Designing a nanobody against LolB

The target is the outer-membrane lipoprotein LolB from Pseudomonadota: MIRTILGWALALAILSGCASAPQFPARPPAAQIEQFAFSGRIAVRQGEVRHNARVDWRHATGRDEILLTTPFGQGVAELTRDASGARLVLADQRRFVADDWSTLAQQVFGFPLPLGTSARWLLGDVADTEGWRVTIVERESAAVDALPTVFELERDDIAVRLKIDEWIEVK

The starting nanobody, numbered sequentially like the target, is: EVQLVESGGGLVQPGGSLRLSCAASGGPIDYGAYGWFRQAPGKEREFVAAIFLILNTQAYADSVKGRFTISADNSKNTAYLQMNSLKPEDTAVYYCAKGDEDGSPDWGQGTLVTVSS

The two are predicted to dock like this:
């Protein structure tokens, strides 16, 4: 009688372990992620002036491609970064080039956005924020591998809010 | 919530010109984007022009390129569509759109443009 009850308890524990598979897609830990893509929305405030756009970002080590679109879906800018430098192409075919992303941002926006280094911040690694105050406001869930979905960045009179609507490719 | 009011529509002969205005009110100054769309009777709403203010860049539908010019005056919270060399095919209700910081566009009520002899 006692041995039979013990046998049933062990079988139930094994079955419970097998039935507890994750409800979300498995991902590498954030420190091991080398590639991602997302779609989202960015708002920039400088003083009382606001700017907003939709953002599609594809990142791999040493390469970035960012597409900016209007809130109603019209493509307006494509930003690329690779080993040869950073490039911006506007919808009116104007082109801008620089050796790096920070220099390009200064030329185009008038302030140094740290887009090239912020890829690690997007993955939750905020150990070195280069003089920005970076706050992770929301994550996908409480899971240990959940990625951030709302960021606030502040420096001087510039405030940036990024809302990630969907993480697409995380490897 | 931002409210958009279009004006400047009317009846014009082929080859004529009109200037549409879109006044935005009810929100803080927003440098995002303005767009113009149009809907002809029995057709789907189609893109006409957009201006992306932070980059000072514009996009146009192929059917209007070279004839229409979008602009904005942020001191007046107003966007404009200058329509030149108008054709009967340009007859439509013209709608203004503006993005907000939530990413959902606001739309105006529309202004009718009729190009007819």
């Amino acid at each position: 009688m006692i041995r039979t009850i013990l046998g049933w308890a062990l079988a139930l524990a094994i079955l419970s372990g097998c039935a507890s598979a994750p409800q979300f897609p498995a991902r590498p830990p954030a420190a091991q992620i080398e590639q991602f893509a997302f779609s989202g929305r960015i708002a920039v405030r400088q003083g009382e002036v606001r700017h907003n756009a939709r953002v599609d970002w594809r990142h791999a080590t040493g390469r970035d491609e960012i597409l900016l679109t209007t809130p109603f879906g019209q493509g307006v800018a494509e930003l690329t970064r690779d080993a040869s430098g950073a490039r911006l192409v506007l919808a009116d075919q104007r082109r801008f080039v620089a050796d790096d992303w920070s220099t390009l941002a200064q030329q185009v926006f008038g302030f140094p956005l740290p887009l090239g280094t912020s890829a690690r911040w997007l993955l939750g690694d905020v150990a070195d924020t280069e003089g920005w105050r970076v706050t992770i406001v929301e994550r996908e869930s409480a899971a240990v591998d959940a990625l951030p979905t709302v960021f606030e960045l502040e420096r001087d009179d510039i405030a940036v809010r990024l809302k990630i609507d969907e993480w697409i490719e995380v490897k | 919530e931002v409210q958009l009011v279009e004006s400047g529509g009317g009846l014009v002969q082929p080859g004529g010109s009109l200037r549409l205005s879109c006044a935005a009110s009810g929100g803080p100054i927003d440098y995002g984007a303005y767009g113009w769309f149009r809907q002809a009777p029995g057709k789907e709403r189609e893109f006409v022009a957009a201006i992306f203010l932070i980059l000072n860049t514009q996009a146009y539908a192929d059917s209007v390129k070279g004839r229409f010019t979008i602009s904005a005056d942020n001191s007046k919270n107003t966007a404009y569509l200058q329509m030149n060399s108008l054709k009967p095919e340009d007859t439509a209700v013209y709608y203004c759109a503006k993005g907000d910081e939530d990413g959902s566009p606001d739309w105006g009520q529309g202004t009718l443009v009729t190009v007819s002899s």

All structures and binding outcomes here are computed predictions, not measurements.

1. In the computational model, does I29E/G99V tighten or loosen the complex? It loosens it. Binder V99 packs against target P71 and F72, which glycine only grazes, and its backbone hydrogen-bonds to target N52. However, E29 makes no lasting contact, and binder A33 leaves target T70 and F72, so the valine may gain its place at a neighbor's expense. The starting design remains the running best.

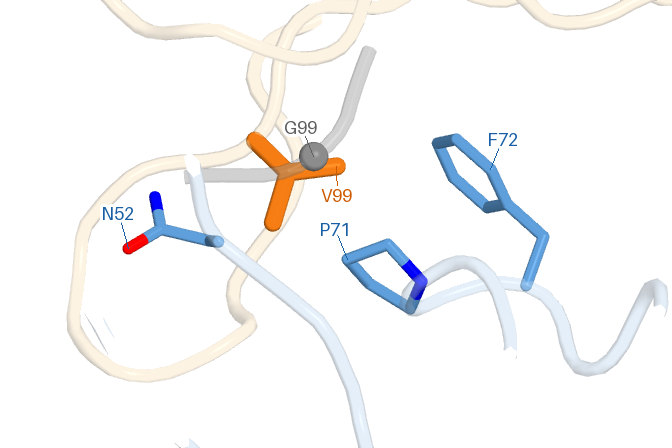
G99V beside target N52, P71 and F72, with the old side chain gray, the new one orange and target residues blue. Throughout, dashed lines are the polar contacts of just the one model drawn; the description keeps to bonds found in a majority of the models.

2. How does F52K/G99F/D102W stack up against the running best on predicted binding? Far behind it. The model finds no reliable placement for this variant. Binder F52 normally rests on target A53 and V76, a nonpolar patch likely to suit lysine poorly, but either new aromatic side chain could also be responsible.

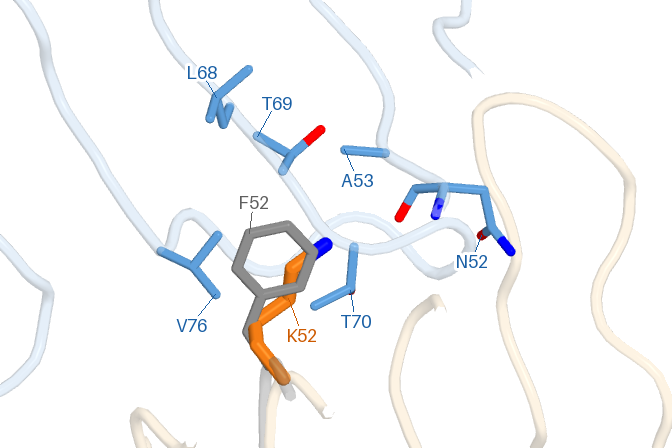
F52K near target A53, T70 and V76, with the variant laid onto the earlier pose.

3. Suppose someone swaps in G35R/S104L. Is that a predicted upgrade for binding? No, a large downgrade, with no dependable pose. Binder G35 lies just beside target F72, where arginine may be too long to fit. S104 has no stable target contact, so the contacts say little about the leucine.

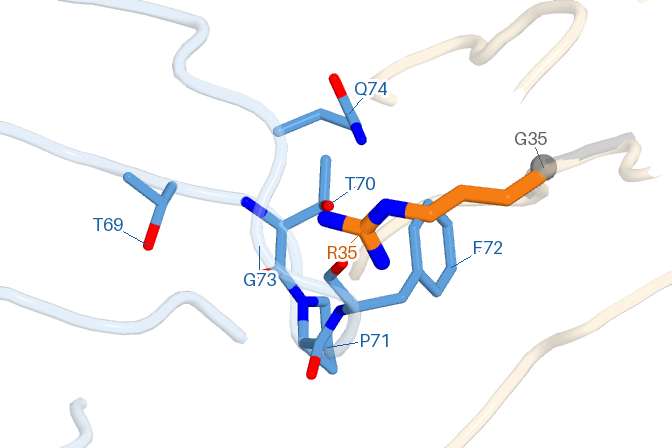
G35R near target T70, F72 and Q74, with the variant overlaid on the earlier pose.

4. Does G32D/F52Y/A97N tighten or loosen the modelled complex? It loosens it. Binder D32 hydrogen-bonds to target N52, as does Y52 through that residue's backbone, while N97 keeps alanine's contact with target F72. Yet binder Y31 loses its backbone pairing with target R50 and its packing on V49. The new bonds apparently do not repay that disturbance to CDR1.

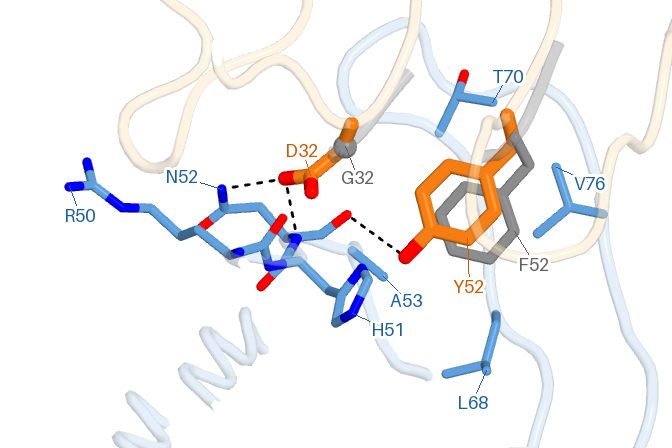
F52Y and G32D among target R50, H51, N52 and V76.

5. Where does P28Q/G35D stand against the running best on predicted binding? Roughly level, so neither mutation is kept. Binder Q28 adds a hydrogen bond to target R50. D35 reaches the hydroxyl of target T70 and packs on F72, showing that a modest side chain can fit here. Losses elsewhere, including binder A33's contact with target F72, may cancel these gains.

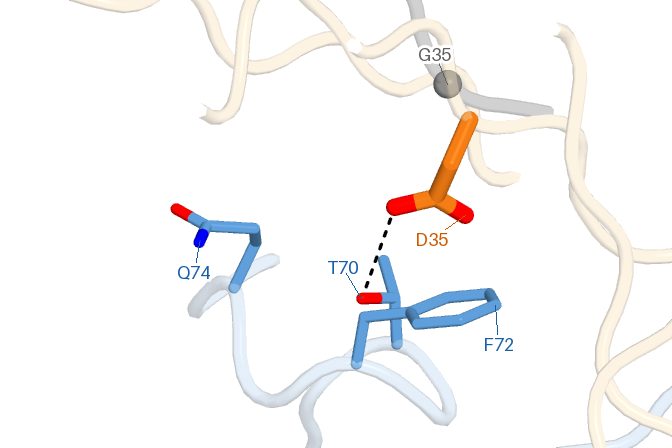
G35D beside target T70, F72 and Q74.

6. Would L55Y/T57S/A97S be an upgrade for predicted binding? No, a steep downgrade. The variant cannot be placed with confidence. In the running best, binder L55 packs on target L90 and F109, T57 hydrogen-bonds to target D92, and A97 touches target F72. With all of these altered together, the cause remains open.

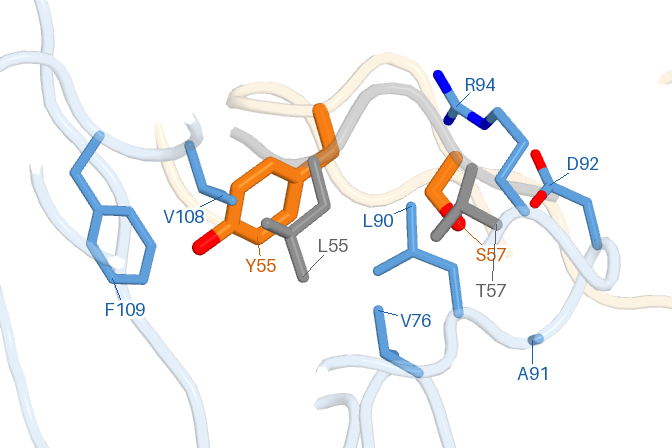
L55Y and T57S near target L90, D92, R94 and F109.

7. In the model, does A97F/D102K tighten or loosen the complex? It loosens it greatly, leaving no credible pose. Binder A97 already touches target F72, so another ring may crowd it. The backbone of binder D102 bonds to target R41, and lysine could bring like charges together there.

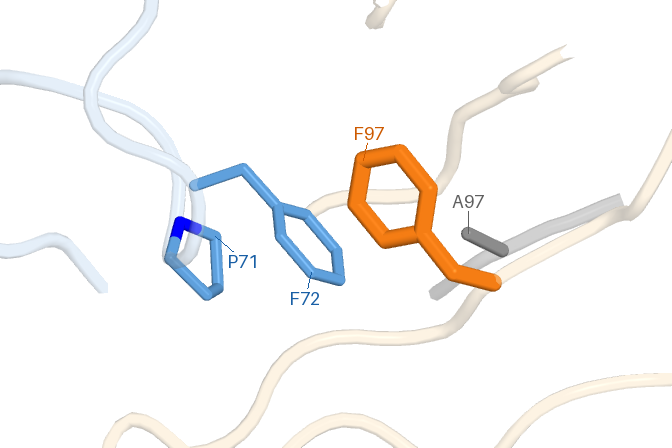
A97F next to target P71 and F72.

8. How does F52Y/N56T/D102Y compare with the running best on predicted binding? It falls behind. Binder Y52 again bonds to the backbone of target N52, and T56 preserves the backbone bond to target R94. Y102, though, loses the bond to target R41, and binder E101's salt bridge with target R50 disappears. Weaker CDR3 anchoring is a plausible cause, although both Y52 variants have now fared worse.

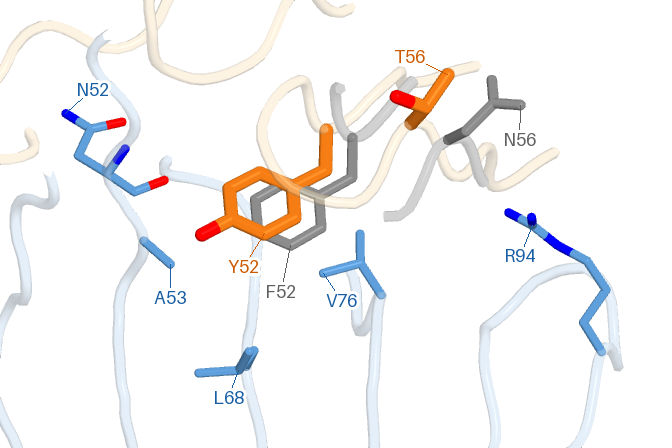
F52Y and N56T with target N52, A53, V76 and R94.

9. Suppose G35H/T57S/E101V goes in. Is that a predicted upgrade? Yes, and it becomes the running best. The pose shifts. Binder H35 hydrogen-bonds to target T70 and packs on F72, where glycine offers little. V101 gives up glutamate's salt bridge with target R50 to pack on R41, N52, A53 and P71, while binder D102 gains a salt bridge with target R41. S57 keeps touching target L90 but loses threonine's bonds to D92. Better packing probably outweighs the lost polar contacts, though no mutation can be credited alone.

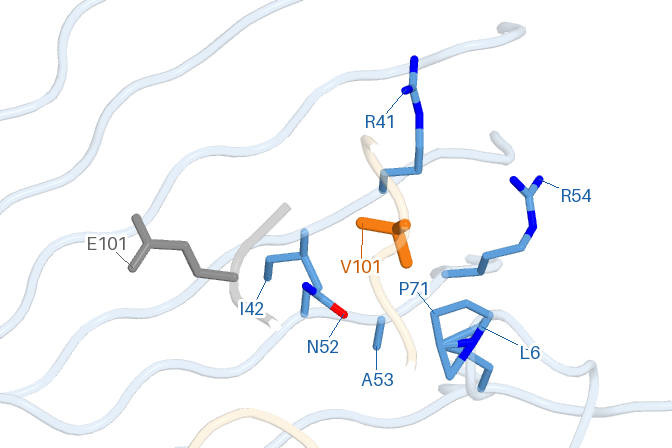
E101V among target R41, N52, A53 and P71, with the old binder laid onto the new pose.

10. Does Y31Q/I54L tighten or loosen the computed complex? It tightens it, and both mutations are carried forward. Binder Q31 restores the backbone pairing with target R50 that Y31 lost in the shifted pose. L54 packs on target L90 and F109, whereas isoleucine now only brushes F109. Leucine branches farther from the backbone, which may suit this hydrophobic patch better.

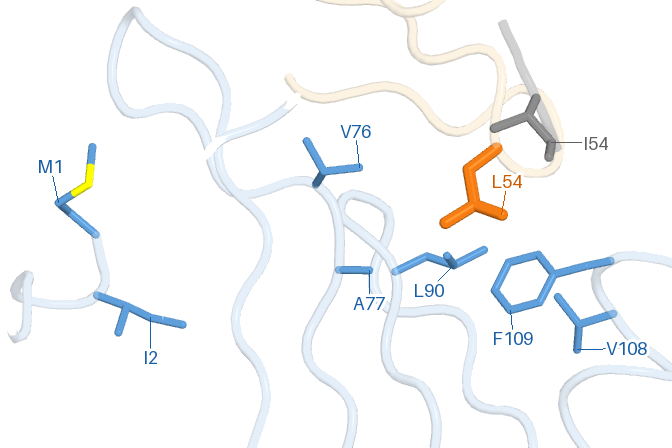
I54L near target V76, L90, V108 and F109.

11. How does F52V/Q58S/D100N stack up against the running best in the prediction? Behind it. Binder F52 spans target T70, V76 and A91, but the smaller valine reaches only V76. Binder V101 also loses its hold on target R41 and A53. Positions 58 and 100 are peripheral before and after, making the missing ring the likeliest cause.

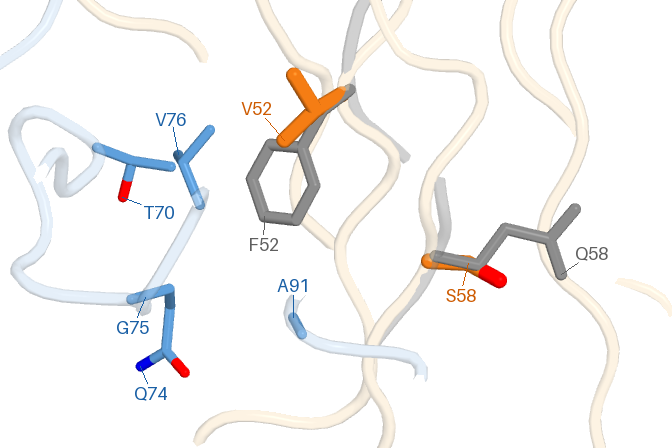
F52V and Q58S near target T70, V76 and A91.

12. Is swapping in I29S/P105I an upgrade for modelled binding? No, a downgrade. Binder position 29 stays at the edge near target R50, and I105 packs on target F72 as proline does. Binder D30 loses its bond to target N52, but the mutated residues' own contacts do not explain the result. Loop shape may matter, since proline restrains the backbone.

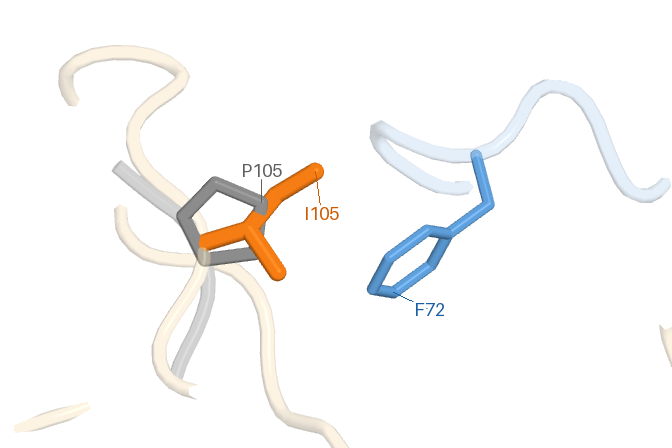
P105I beside target F72.

13. In the computational model, does L54Y/A97L tighten or loosen the complex? It loosens it sharply. Binder Y54 bonds to the backbone of target F109 and G110 but leaves L90, while L97 still touches target F72. Binder Q31 loses its pairing with target R50, and L55 comes off target F96 and V108. The added bulk at either position may push neighbors out of place.

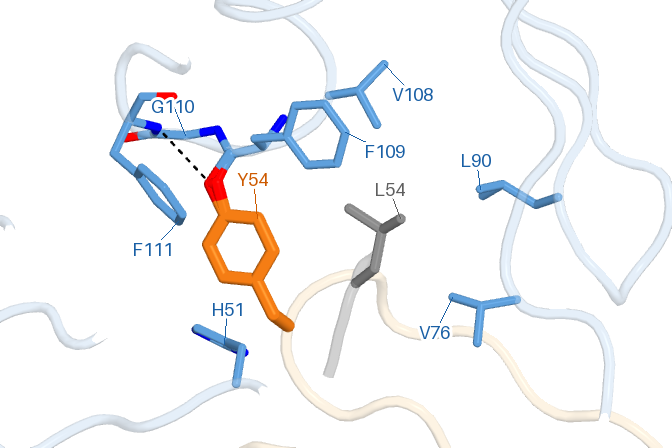
L54Y among target H51, L90, F109 and G110.

14. How does D30N/S57N fare against the running best on predicted binding? About level, and it is not adopted. Binder N57 adds hydrogen bonds to the backbone of target V76, A91 and D92. N30 exchanges aspartate's contacts with target H51 and N52 for a bond to the E48 backbone, and binder Q31 unpairs from target R50. Gains in CDR2 may be offset in CDR1.

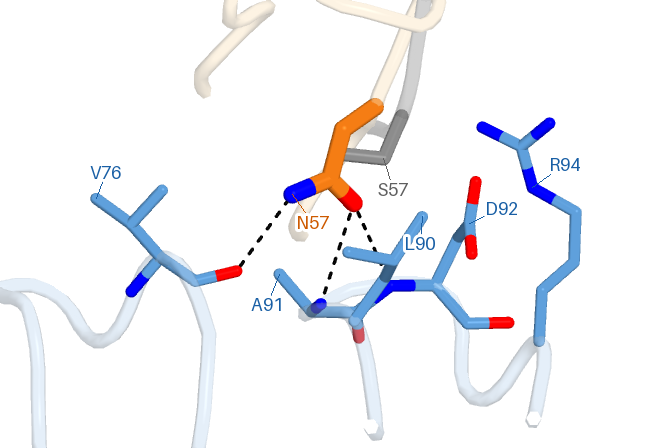
S57N near target V76, L90, A91 and D92.

15. Suppose someone tries N56D/S57V/P105I. Does the model call that an upgrade? No, a downgrade. Binder D56 gains a backbone bond to target R94, V57 packs on target V76, L90 and A91, and I105 stays on target F72. Meanwhile, binder F52 slips off target T70 and A91. P105I is shared with step 12, which makes it a suspect without isolating it.

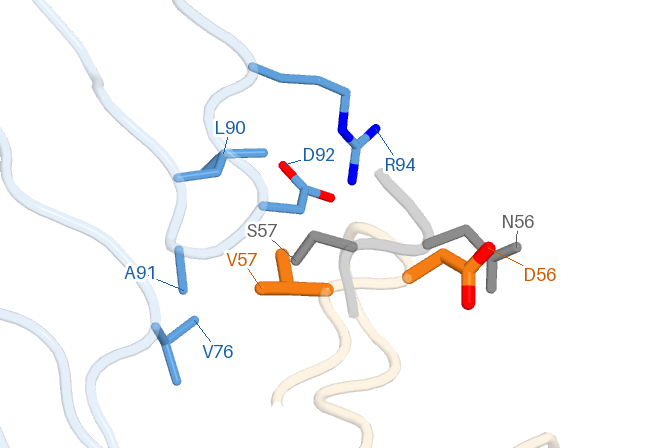
S57V and N56D beside target V76, L90, A91 and R94.

16. Does H35G/N56G/V101D tighten or loosen the predicted complex? It loosens it considerably. Binder G35 gives up histidine's bond to target T70 and its packing on F72. D101 only skims target R41, A43 and N52, losing valine's packing and its backbone bond to R41. Position 56 makes little contact either way. This supports the inference that H35, V101 or both drive the gain in step 9.

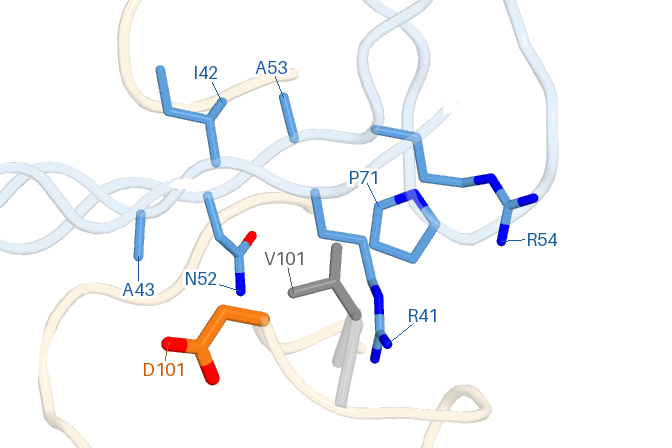
V101D near target R41, A43, N52 and P71.

17. Where does D30Q/L55Q/S57R land against the running best on predicted binding? Far behind, with no trustworthy pose. Binder L55 normally nestles against target L90, F96 and V108, a greasy surface that probably suits glutamine poorly. Arginine may also overfill serine's place beside target L90 and D92, and Q30 could disrupt aspartate's bond to target N52.

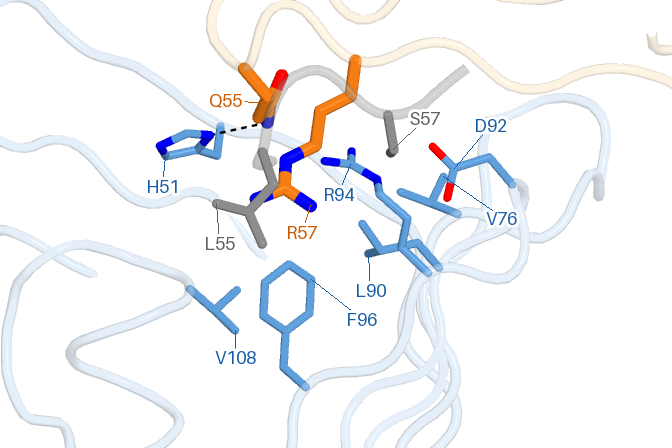
S57R and L55Q near target L90, D92, F96 and V108, with the variant superposed on the earlier pose.

18. Would D30K/A33V/S57V be a predicted upgrade for binding? Yes, an upgrade, and all three mutations are kept. The pose shifts again. Binder K30 replaces aspartate's contacts with a salt bridge to target E48, backbone pairing with E48 and R50, and packing on V49. V33 packs on target H51, N52 and T70, where alanine has no lasting contact. V57 stays on target L90. Since S57V also appears in the weaker step 15 variant, the CDR1 mutations seem the likelier source of the gain.

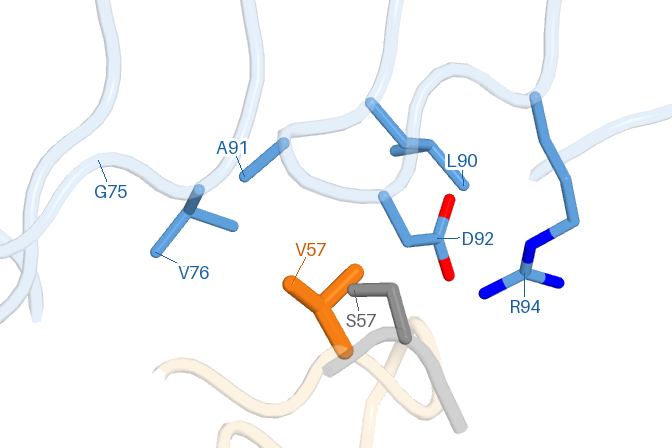
S57V beside target V76, L90 and D92.

The overall best design comes from step 18 and differs from the start by D30K/Y31Q/A33V/G35H/I54L/T57V/E101V. It has a confidently modelled interface and is predicted to bind far better than the start: EVQLVESGGGLVQPGGSLRLSCAASGGPIKQGVYHWFRQAPGKEREFVAAIFLLLNVQAYADSVKGRFTISADNSKNTAYLQMNSLKPEDTAVYYCAKGDVDGSPDWGQGTLVTVSS

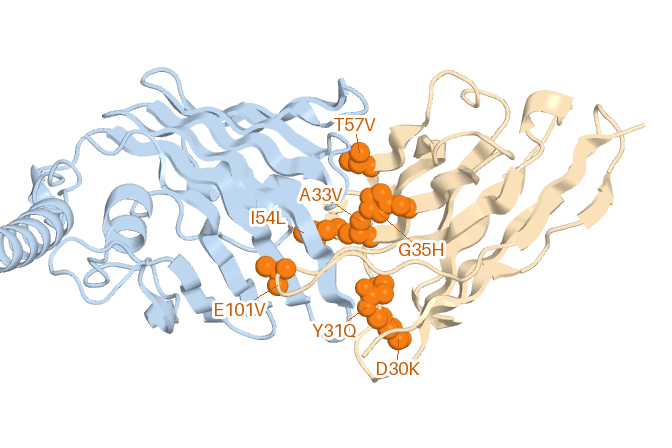
The whole final complex, with the target pale blue, the binder pale orange and side chains that differ from the start as orange spheres.

What does LolB want from a binder? The predictions favor enclosing target F72 with binder H35, F37, A97, P105 and W107, with H35 also bonding to target T70. They favor a CDR1 whose backbone pairs with target E48 and R50, with lysine at binder position 30 meeting E48 and valine at 33 packing against target H51, N52 and T70.

In CDR2, the models prefer nonpolar side chains: F52 on target A53 and V76, L54 on target F109, and L55 on target L90 and F109. Position 57 accommodates several small side chains. In CDR3, they favor compact V101 against target R41, I42 and A43, flanked by D100 and D102, which form salt bridges with target R50 and R161.

The predictions argue against replacing binder F52, L55, A97, D102 or P105, and against arginine at 35 or 57, tyrosine at 54 and aspartate at 101. These warnings are tentative because every step combines mutations. Extra hydrogen bonds repeatedly bring no predicted gain when existing packing or backbone pairing is lost along the way.